Antibody variants against an Actinomycetes SCP domain-containing protein

The starting design is an antibody Fv that sits mainly on the surface loops of an SCP domain-containing protein from Actinomycetes.

Target: MNSQRSKAGCRAVRANSALQTAAQRHSADMAAKDYFSHTSKDGRTFADRIRAAGYRGSTIGENIAAGQSTASAVMRSWMASSGHRANILNCSFTALGVGHATGGSYGHYWTQDFGG

Starting design: VH: EVQLLESGGGLVQPGGSLRLSCAASGFDFDDSPMSWVRQAPGKGLEWVSSILGDDTSTYYADSVKGRFTISRDNSKNTLYLQMNSLRAEDTAVYYCARLASGRWKKGYATAVWGQGTTVTVSS VL: QAVLTQPASLSASPGASASLTCTLRSGINVGLKNVYWYQQKPGSPPQYLLRYRSDSDKQQGSGVPSRFSGSKDASANAGILLISGLQSEDEADYYCMIILSSKWVFGGGTKLTVL

This is the structural model for those sequences.
Amino acid sequence: MNSQRSKAGCRAVRANSALQTAAQRHSADMAAKDYFSHTSKDGRTFADRIRAAGYRGSTIGENIAAGQSTASAVMRSWMASSGHRANILNCSFTALGVGHATGGSYGHYWTQDFGG
Amino acid sequence: EVQLLESGGGLVQPGGSLRLSCAASGFDFDDSPMSWVRQAPGKGLEWVSSILGDDTSTYYADSVKGRFTISRDNSKNTLYLQMNSLRAEDTAVYYCARLASGRWKKGYATAVWGQGTTVTVSS
Amino acid sequence: QAVLTQPASLSASPGASASLTCTLRSGINVGLKNVYWYQQKPGSPPQYLLRYRSDSDKQQGSGVPSRFSGSKDASANAGILLISGLQSEDEADYYCMIILSSKWVFGGGTKLTVL
Repeated sequence: MNSQRSKAGCRAVRANSALQTAAQRHSADMAAKDYFSHTSKDGRTFADRIRAAGYRGSTIGENIAAGQSTASAVMRSWMASSGHRANILNCSFTALGVGHATGGSYGHYWTQDFGG
Repeated sequence: EVQLLESGGGLVQPGGSLRLSCAASGFDFDDSPMSWVRQAPGKGLEWVSSILGDDTSTYYADSVKGRFTISRDNSKNTLYLQMNSLRAEDTAVYYCARLASGRWKKGYATAVWGQGTTVTVSS
Repeated sequence: QAVLTQPASLSASPGASASLTCTLRSGINVGLKNVYWYQQKPGSPPQYLLRYRSDSDKQQGSGVPSRFSGSKDASANAGILLISGLQSEDEADYYCMIILSSKWVFGGGTKLTVL
């Protein structure tokens, strides 16, 4: 992650426990309920989840992925997608949380939550 | 009632293009991963492409990567497949399909296949 | 090296049972994977039958009779579709499918003949 950001001239993001909690909960929920969306089945958005986990920053973003069994594979997939890559290379972000859960139809569910 | 209806097939020259559509009803389309599967005459099933519920996570069979683009319009409950640089080996019936997935009850997965639309690539 | 291997054909008598296998390539463990099964009759689209991961995590397709069931044979690295009480309308092609690295992978299909 931070290697790609450095090449784009962005500061490294740092791990954030609130974003980690939100990301992990969402990955677990997607795997357990077998769906894939930025919106939870109860209607909550990723912003709602991040706020509920205690993150207070105003600049936020989210990437999700399903099926990749390793972090390096999911990172390659995100960097190959312009929408996902734009979040990774957004220099306004300073904080990151990552979630990974197994289960569901695609076997692996990943979430990146960004904060600035 | 869950239904998928494909359209847009036809006869096309090698190197040509077609856009397939799949109209969906009877389920929560926005949350559903959707796929295209094809079957060449006398052959088995071959997966072509999938798009997940985030609308941007897309996957392709190696045989079509770079030539085909899957997309969806959730406001129209419609799945698309843009097929470019068509070859004779792309000749098949194309099905849109929804995976039987999810232990989530509301709008829960009935796996559904459409009736198919035929694409013929021939000189 | 096919990812999924199914026998090309199988015959069984009415009232008997048929056991259809879907063997995964060496290096891919059937273990915790969902194995999906589809039936296709001539001139028709495929129809979903069932999904099997484990006895506690399986799903019958809507309207699919209970005489269709899924299982696994871990020693053979295979998913199994069991059809008991065979009827003439069970004559069809049967496909297995798994999701591997975000991609769907189908077996080559088994033509079941009910004699």

Numbering is sequential along each chain and follows no antibody scheme. Heavy-chain CDR-H1 and CDR-H2 lie against target Phe36, Lys41 and Tyr106, while CDR-H3 reaches target Lys33 and Asp34. Light-chain CDR-L1 and CDR-L3 meet the target loop from Gly104 to Tyr106, and CDR-L3 also hydrogen-bonds to the backbone of target Ala66. All structures and binding effects here are computed predictions, not experimental measurements.

Light-chain W104M is predicted to be deleterious relative to the starting design, which remains the parent sequence. The tryptophan in CDR-L3 hydrogen-bonds to target Tyr106, and methionine has no equivalent of its ring NH. Losing that bond is a plausible cause, although the mutant cannot be placed reliably on the target.

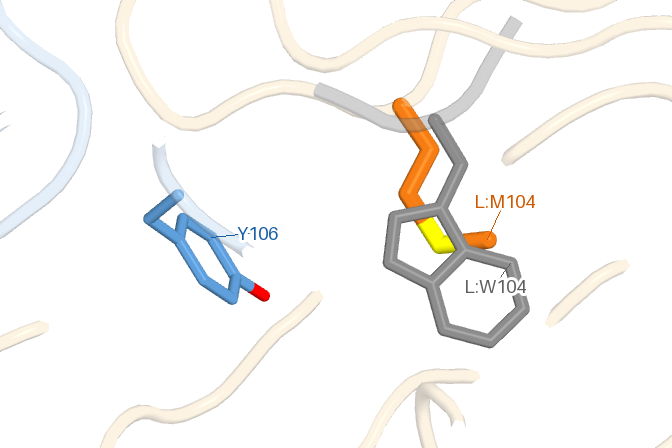
Light-chain W104M beside target Tyr106, with the old side chain gray, the new one orange and target residues blue. These views use one predicted model apiece and draw its polar contacts as dashes; the text counts only contacts that most of the models share.

For light-chain I99L, the predicted effect is negative. The isoleucine rests against target Ser105 and Tyr106, whereas the mutant's binding geometry is uncertain. Leucine has the same size but branches differently, which suggests that shape matters here as well as hydrophobicity.

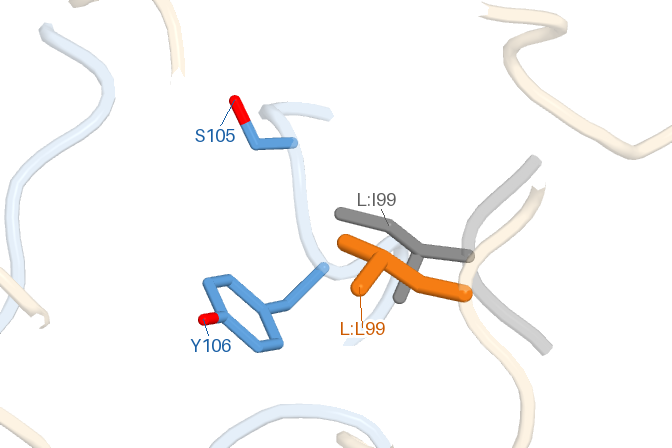
Light-chain I99L with target Ser105 and Tyr106.

Light-chain K33Y is predicted to be strongly beneficial and enters the parent sequence. The lysine in CDR-L1 has no stable partner, and the tyrosine only grazes target Ser69. Elsewhere, heavy-chain Asp31 gains packing against target Tyr35 and a backbone hydrogen bond with Phe36, and heavy-chain Leu99 meets target Ser105. Heavy-chain Thr56 loses its bond to target His84, and heavy-chain Ser57 its packing against target Phe36. The benefit may come more from this reseating than from the tyrosine's own contact.

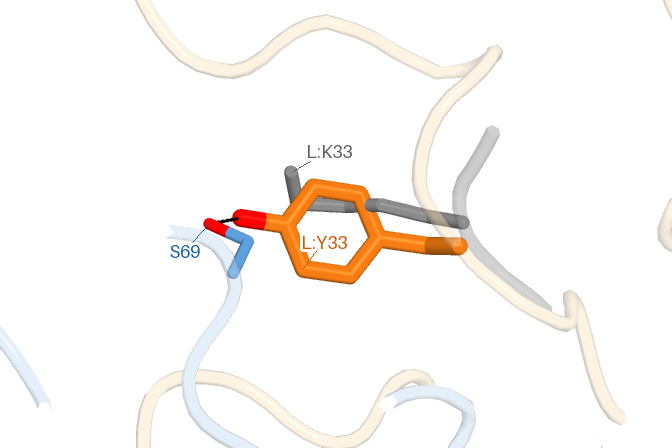
Light-chain K33Y near target Ser69, with the old binder laid onto the new pose.

Heavy-chain D28I + light-chain L32I has a large negative predicted effect. In the parent sequence, the aspartate forms a salt bridge with target Lys41, and the leucine's backbone hydrogen-bonds to target His108. No dependable complex emerges for the mutant. Isoleucine cannot keep the charge pairing, but either mutation could be responsible.

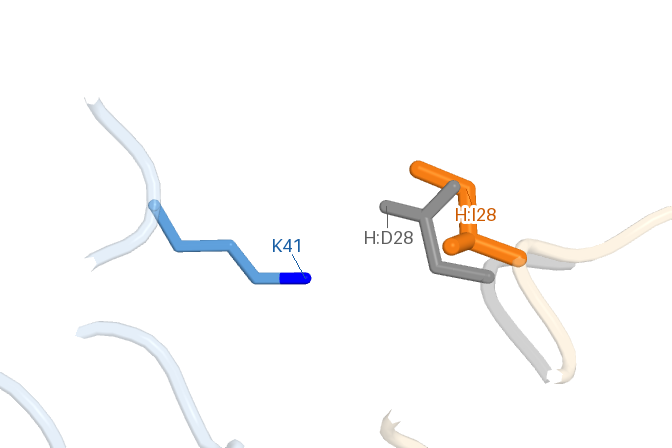
Heavy-chain D28I near target Lys41, with the mutant laid onto the earlier design's pose.

Light-chain S101D is predicted to be beneficial and is carried forward. Serine and aspartate make the same main-chain hydrogen bond with target Gly67, so the local contacts do not explain the gain. Across the interface, heavy-chain Pro33 now packs against target Phe36, which may contribute.

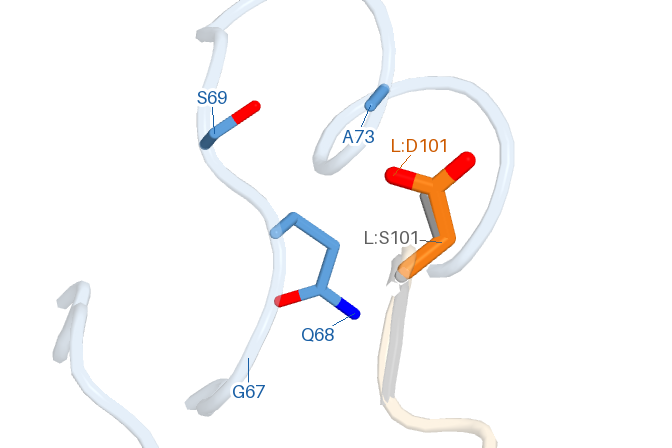
Light-chain S101D with target Gly67, Gln68, Ser69 and Ala73.

The predicted effect of light-chain N34S is strongly negative. The asparagine in CDR-L1 hydrogen-bonds to the backbone of target Gly104 and Ser105, while serine holds no lasting contact. Serine is also polar, but it is probably too short to reach the loop as the amide does.

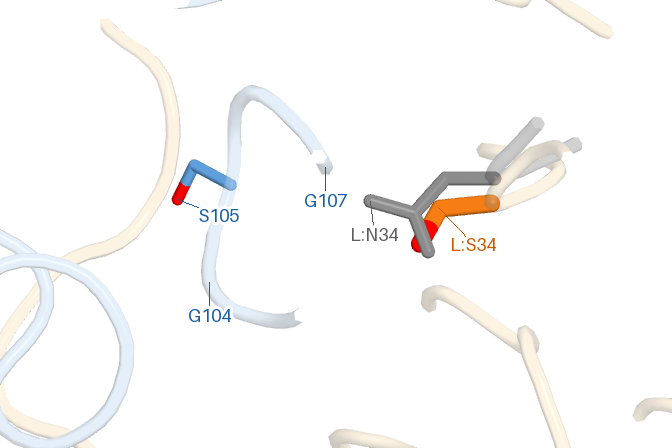
Light-chain N34S with target Gly104, Ser105 and Gly107.

Light-chain D101V is predicted to be highly deleterious. The main-chain bond with target Gly67 persists, so the contacts give no explanation. With aspartate favored over serine and valine well behind aspartate, this part of CDR-L3 may prefer a polar side chain or accommodate beta-branching poorly.

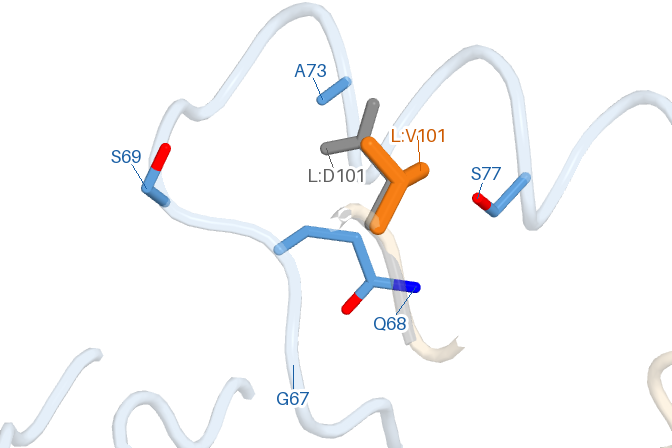
Light-chain D101V with target Gly67, Gln68, Ser69, Ala73 and Ser77.

Heavy-chain G102K has a negative predicted effect. Both glycine and lysine only brush target Asp34, and the added positive charge forms no salt bridge with it. CDR-H3 may depend on the small size or backbone freedom of glycine, though the contacts do not show this.

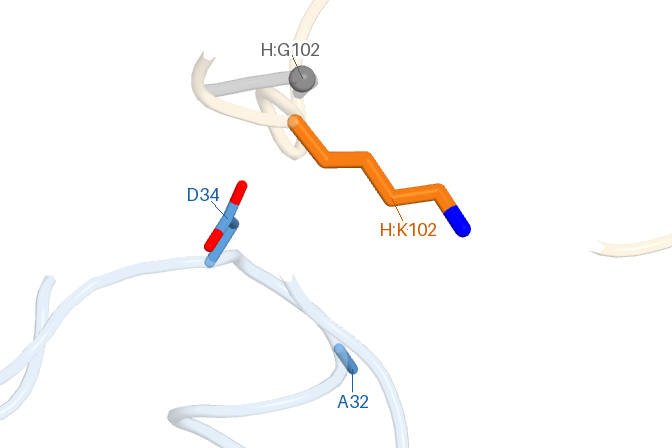
Heavy-chain G102K with target Ala32 and Asp34.

Heavy-chain R103H + light-chain Y33F is predicted to be neutral, and the parent sequence stays as it is. Neither arginine nor histidine engages the target steadily. Phenylalanine gives up the tyrosine's faint contact with target Ser69, while light-chain Arg51 gains packing against target Ser105. The tyrosine hydroxyl therefore seems dispensable, unless the two mutations offset each other.

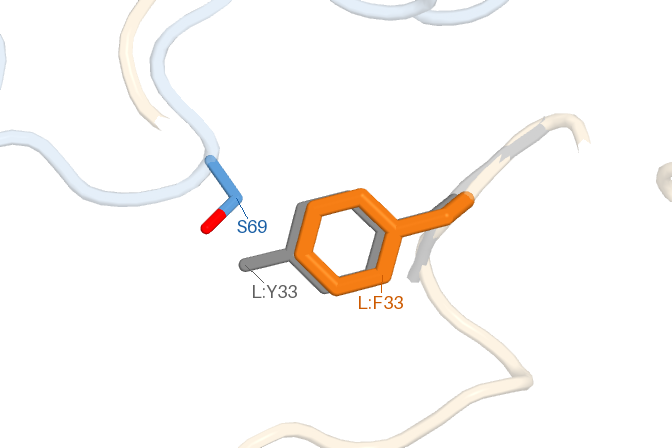
Light-chain Y33F beside target Ser69.

For light-chain R53L, the predicted effect is large and negative. The arginine in CDR-L2 donates a hydrogen bond to the backbone of target Gly107. Leucine keeps no regular contact, and heavy-chain Pro33 also loses its packing against target Phe36. Reaching this stretch of backbone appears to call for a long hydrogen-bond donor.

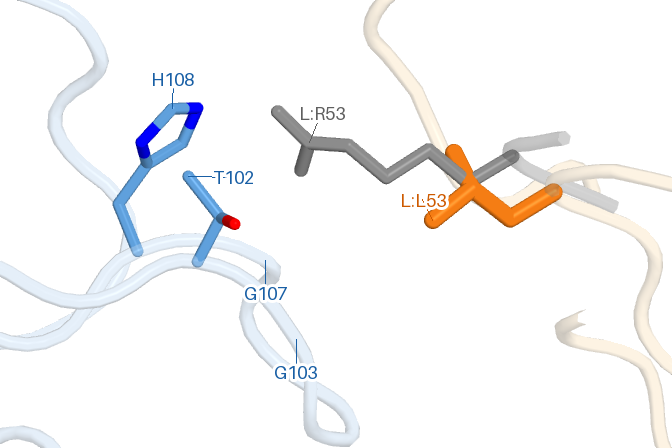
Light-chain R53L with target Thr102, Gly103, Gly107 and His108.

Light-chain R51N + R53S is predicted to be strongly deleterious. Light-chain Arg51, a framework residue, skims target Gly104 in the parent sequence, close to where light-chain Arg53 bonds to target Gly107. The mutant's placement is unresolved. Shortening both side chains probably withdraws support from this target loop, but their shares cannot be separated.

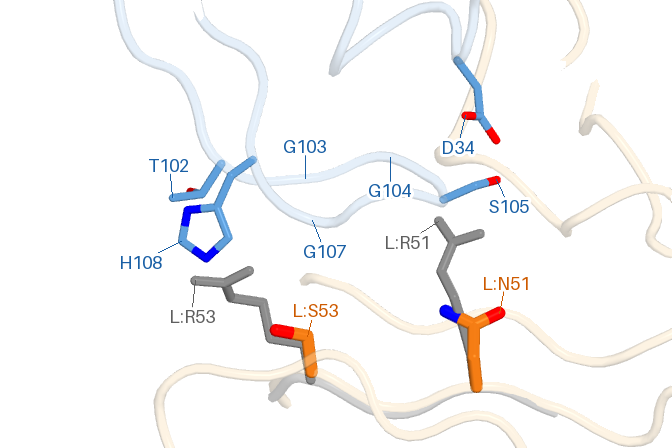
Light-chain R51N + R53S laid onto the earlier design's pose, near target Asp34, Thr102 to Ser105, Gly107 and His108.

Heavy-chain S50Y + S57K has a strongly negative predicted effect. Both CDR-H2 serines lie just within reach of the target, the first at Tyr106 and the second at Phe36, Ile64 and His84. Larger residues may crowd these spots, although the mutant yields no trustworthy structure in which to check either one.

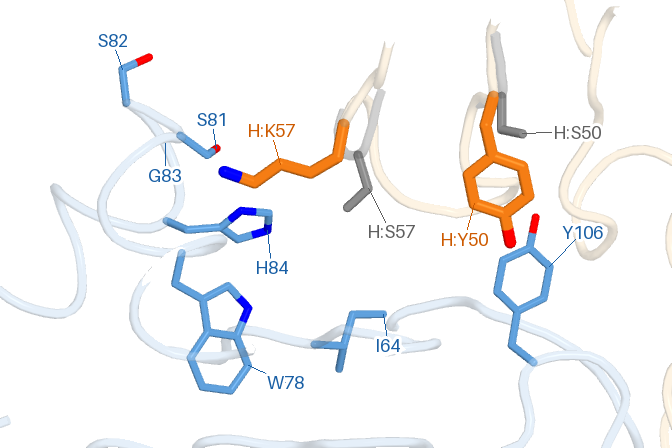
Heavy-chain S50Y + S57K laid onto the earlier design's pose, with target residues including Ile64, Trp78, His84 and Tyr106.

Heavy-chain R103K + light-chain R53S is predicted to be deleterious. The heavy-chain position has no settled contact before or after. The light-chain serine loses the bond to target Gly107, and heavy-chain Pro33 no longer packs against target Phe36. The same losses accompany light-chain R53L, which points toward the light-chain mutation without isolating it.

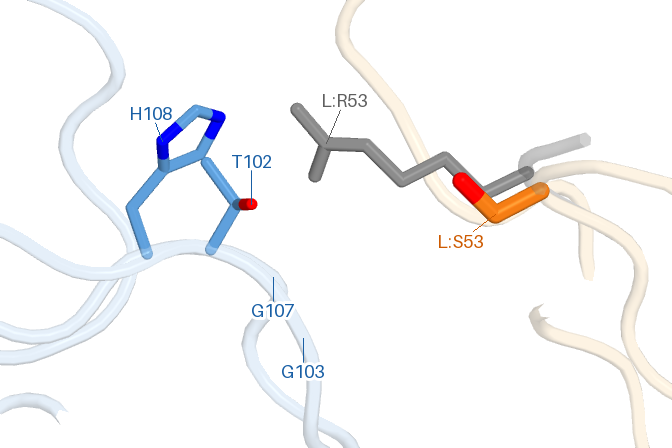
Light-chain R53S with target Thr102, Gly103, Gly107 and His108.

The predicted effect of heavy-chain D31Y + G102P is negative. Tyrosine keeps the aspartate's contacts with target Tyr35 and Phe36 and adds packing against Ser37, but forfeits the salt bridge with target Lys41. Proline presses against target Asp34 more closely than glycine does, while heavy-chain Pro33 loses its packing with target Phe36. The new contacts may not make up for the lost charge pair or a stiffer CDR-H3.

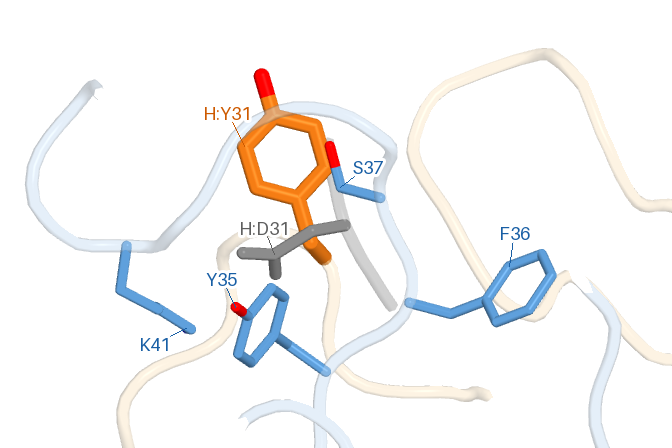
Heavy-chain D31Y with target Tyr35, Phe36, Ser37 and Lys41.

Heavy-chain T56D + light-chain Y36T is predicted to be beneficial, and both mutations join the parent sequence. The old threonine lightly touches target His84, and the old tyrosine packs against target Ser105 and bonds to its backbone. Neither replacement contacts the target consistently. Instead, new packing appears between heavy-chain Leu52 and target Ala66, heavy-chain Ser101 and target Asp34, and light-chain Arg51 and target Gly104. The pair may let the antibody settle more closely, but neither mutation can be credited alone.

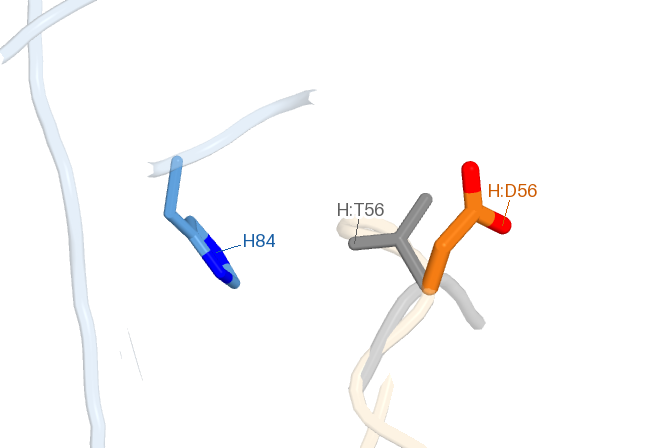
Heavy-chain T56D beside target His84.

Light-chain S102N + W104R is predicted to be highly deleterious. The serine hydrogen-bonds to the backbone of target Ala66 and Gly67 and also to Gln68, while the tryptophan bonds to target Tyr106. How the mutant would sit is unclear. The result agrees with light-chain W104M, though the bulkier asparagine could also disturb the serine's close network.

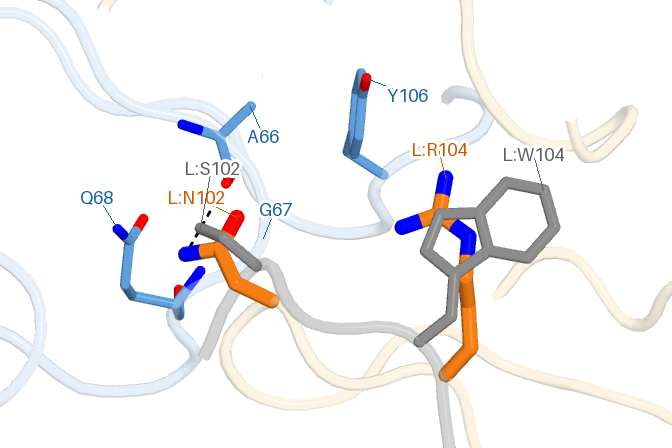
Light-chain S102N + W104R with target Ala66, Gly67, Gln68 and Tyr106.

The best design overall combines heavy-chain T56D with light-chain K33Y + Y36T + S101D. It is predicted to be far better than the starting design, and its interface is modelled with confidence.

Final design: VH: EVQLLESGGGLVQPGGSLRLSCAASGFDFDDSPMSWVRQAPGKGLEWVSSILGDDDSTYYADSVKGRFTISRDNSKNTLYLQMNSLRAEDTAVYYCARLASGRWKKGYATAVWGQGTTVTVSS VL: QAVLTQPASLSASPGASASLTCTLRSGINVGLYNVTWYQQKPGSPPQYLLRYRSDSDKQQGSGVPSRFSGSKDASANAGILLISGLQSEDEADYYCMIILDSKWVFGGGTKLTVL

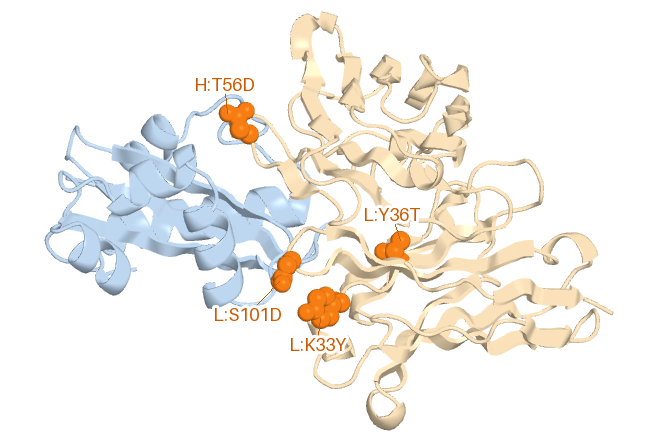
The whole final complex, with the target pale blue, the binder pale orange and side chains that differ from the start as orange spheres.

The predictions favor a binder that holds the target loop from Gly104 to Gly107 through both hydrogen bonds and fitted packing. On the light chain, that means the amide of Asn34 and the long donor of Arg53 for the target backbone, with the branched Ile99 and the indole of Trp104 against target Tyr106. Along target Ala66 to Ser69, the preferred light-chain residues are an aromatic at position 33 and aspartate at 101, alongside the small, hydrogen-bonding Ser102.

On the heavy chain, the favored design pairs acidic Asp28 and Asp31 with target Lys41 and lays nonpolar Pro33 and Leu52 across target Phe36 and Tyr106, although no mutant tests these positions singly. Heavy-chain Asp56 and light-chain Thr36 are supported only as a pair. The predictions weigh against shortening light-chain Asn34 or Arg53, swapping light-chain Ile99 even for leucine, replacing light-chain Trp104, and putting valine at light-chain 101 or lysine at heavy-chain 102. With less certainty, they also disfavor enlarging heavy-chain Ser50 and Ser57 together or removing the acids that face target Lys41.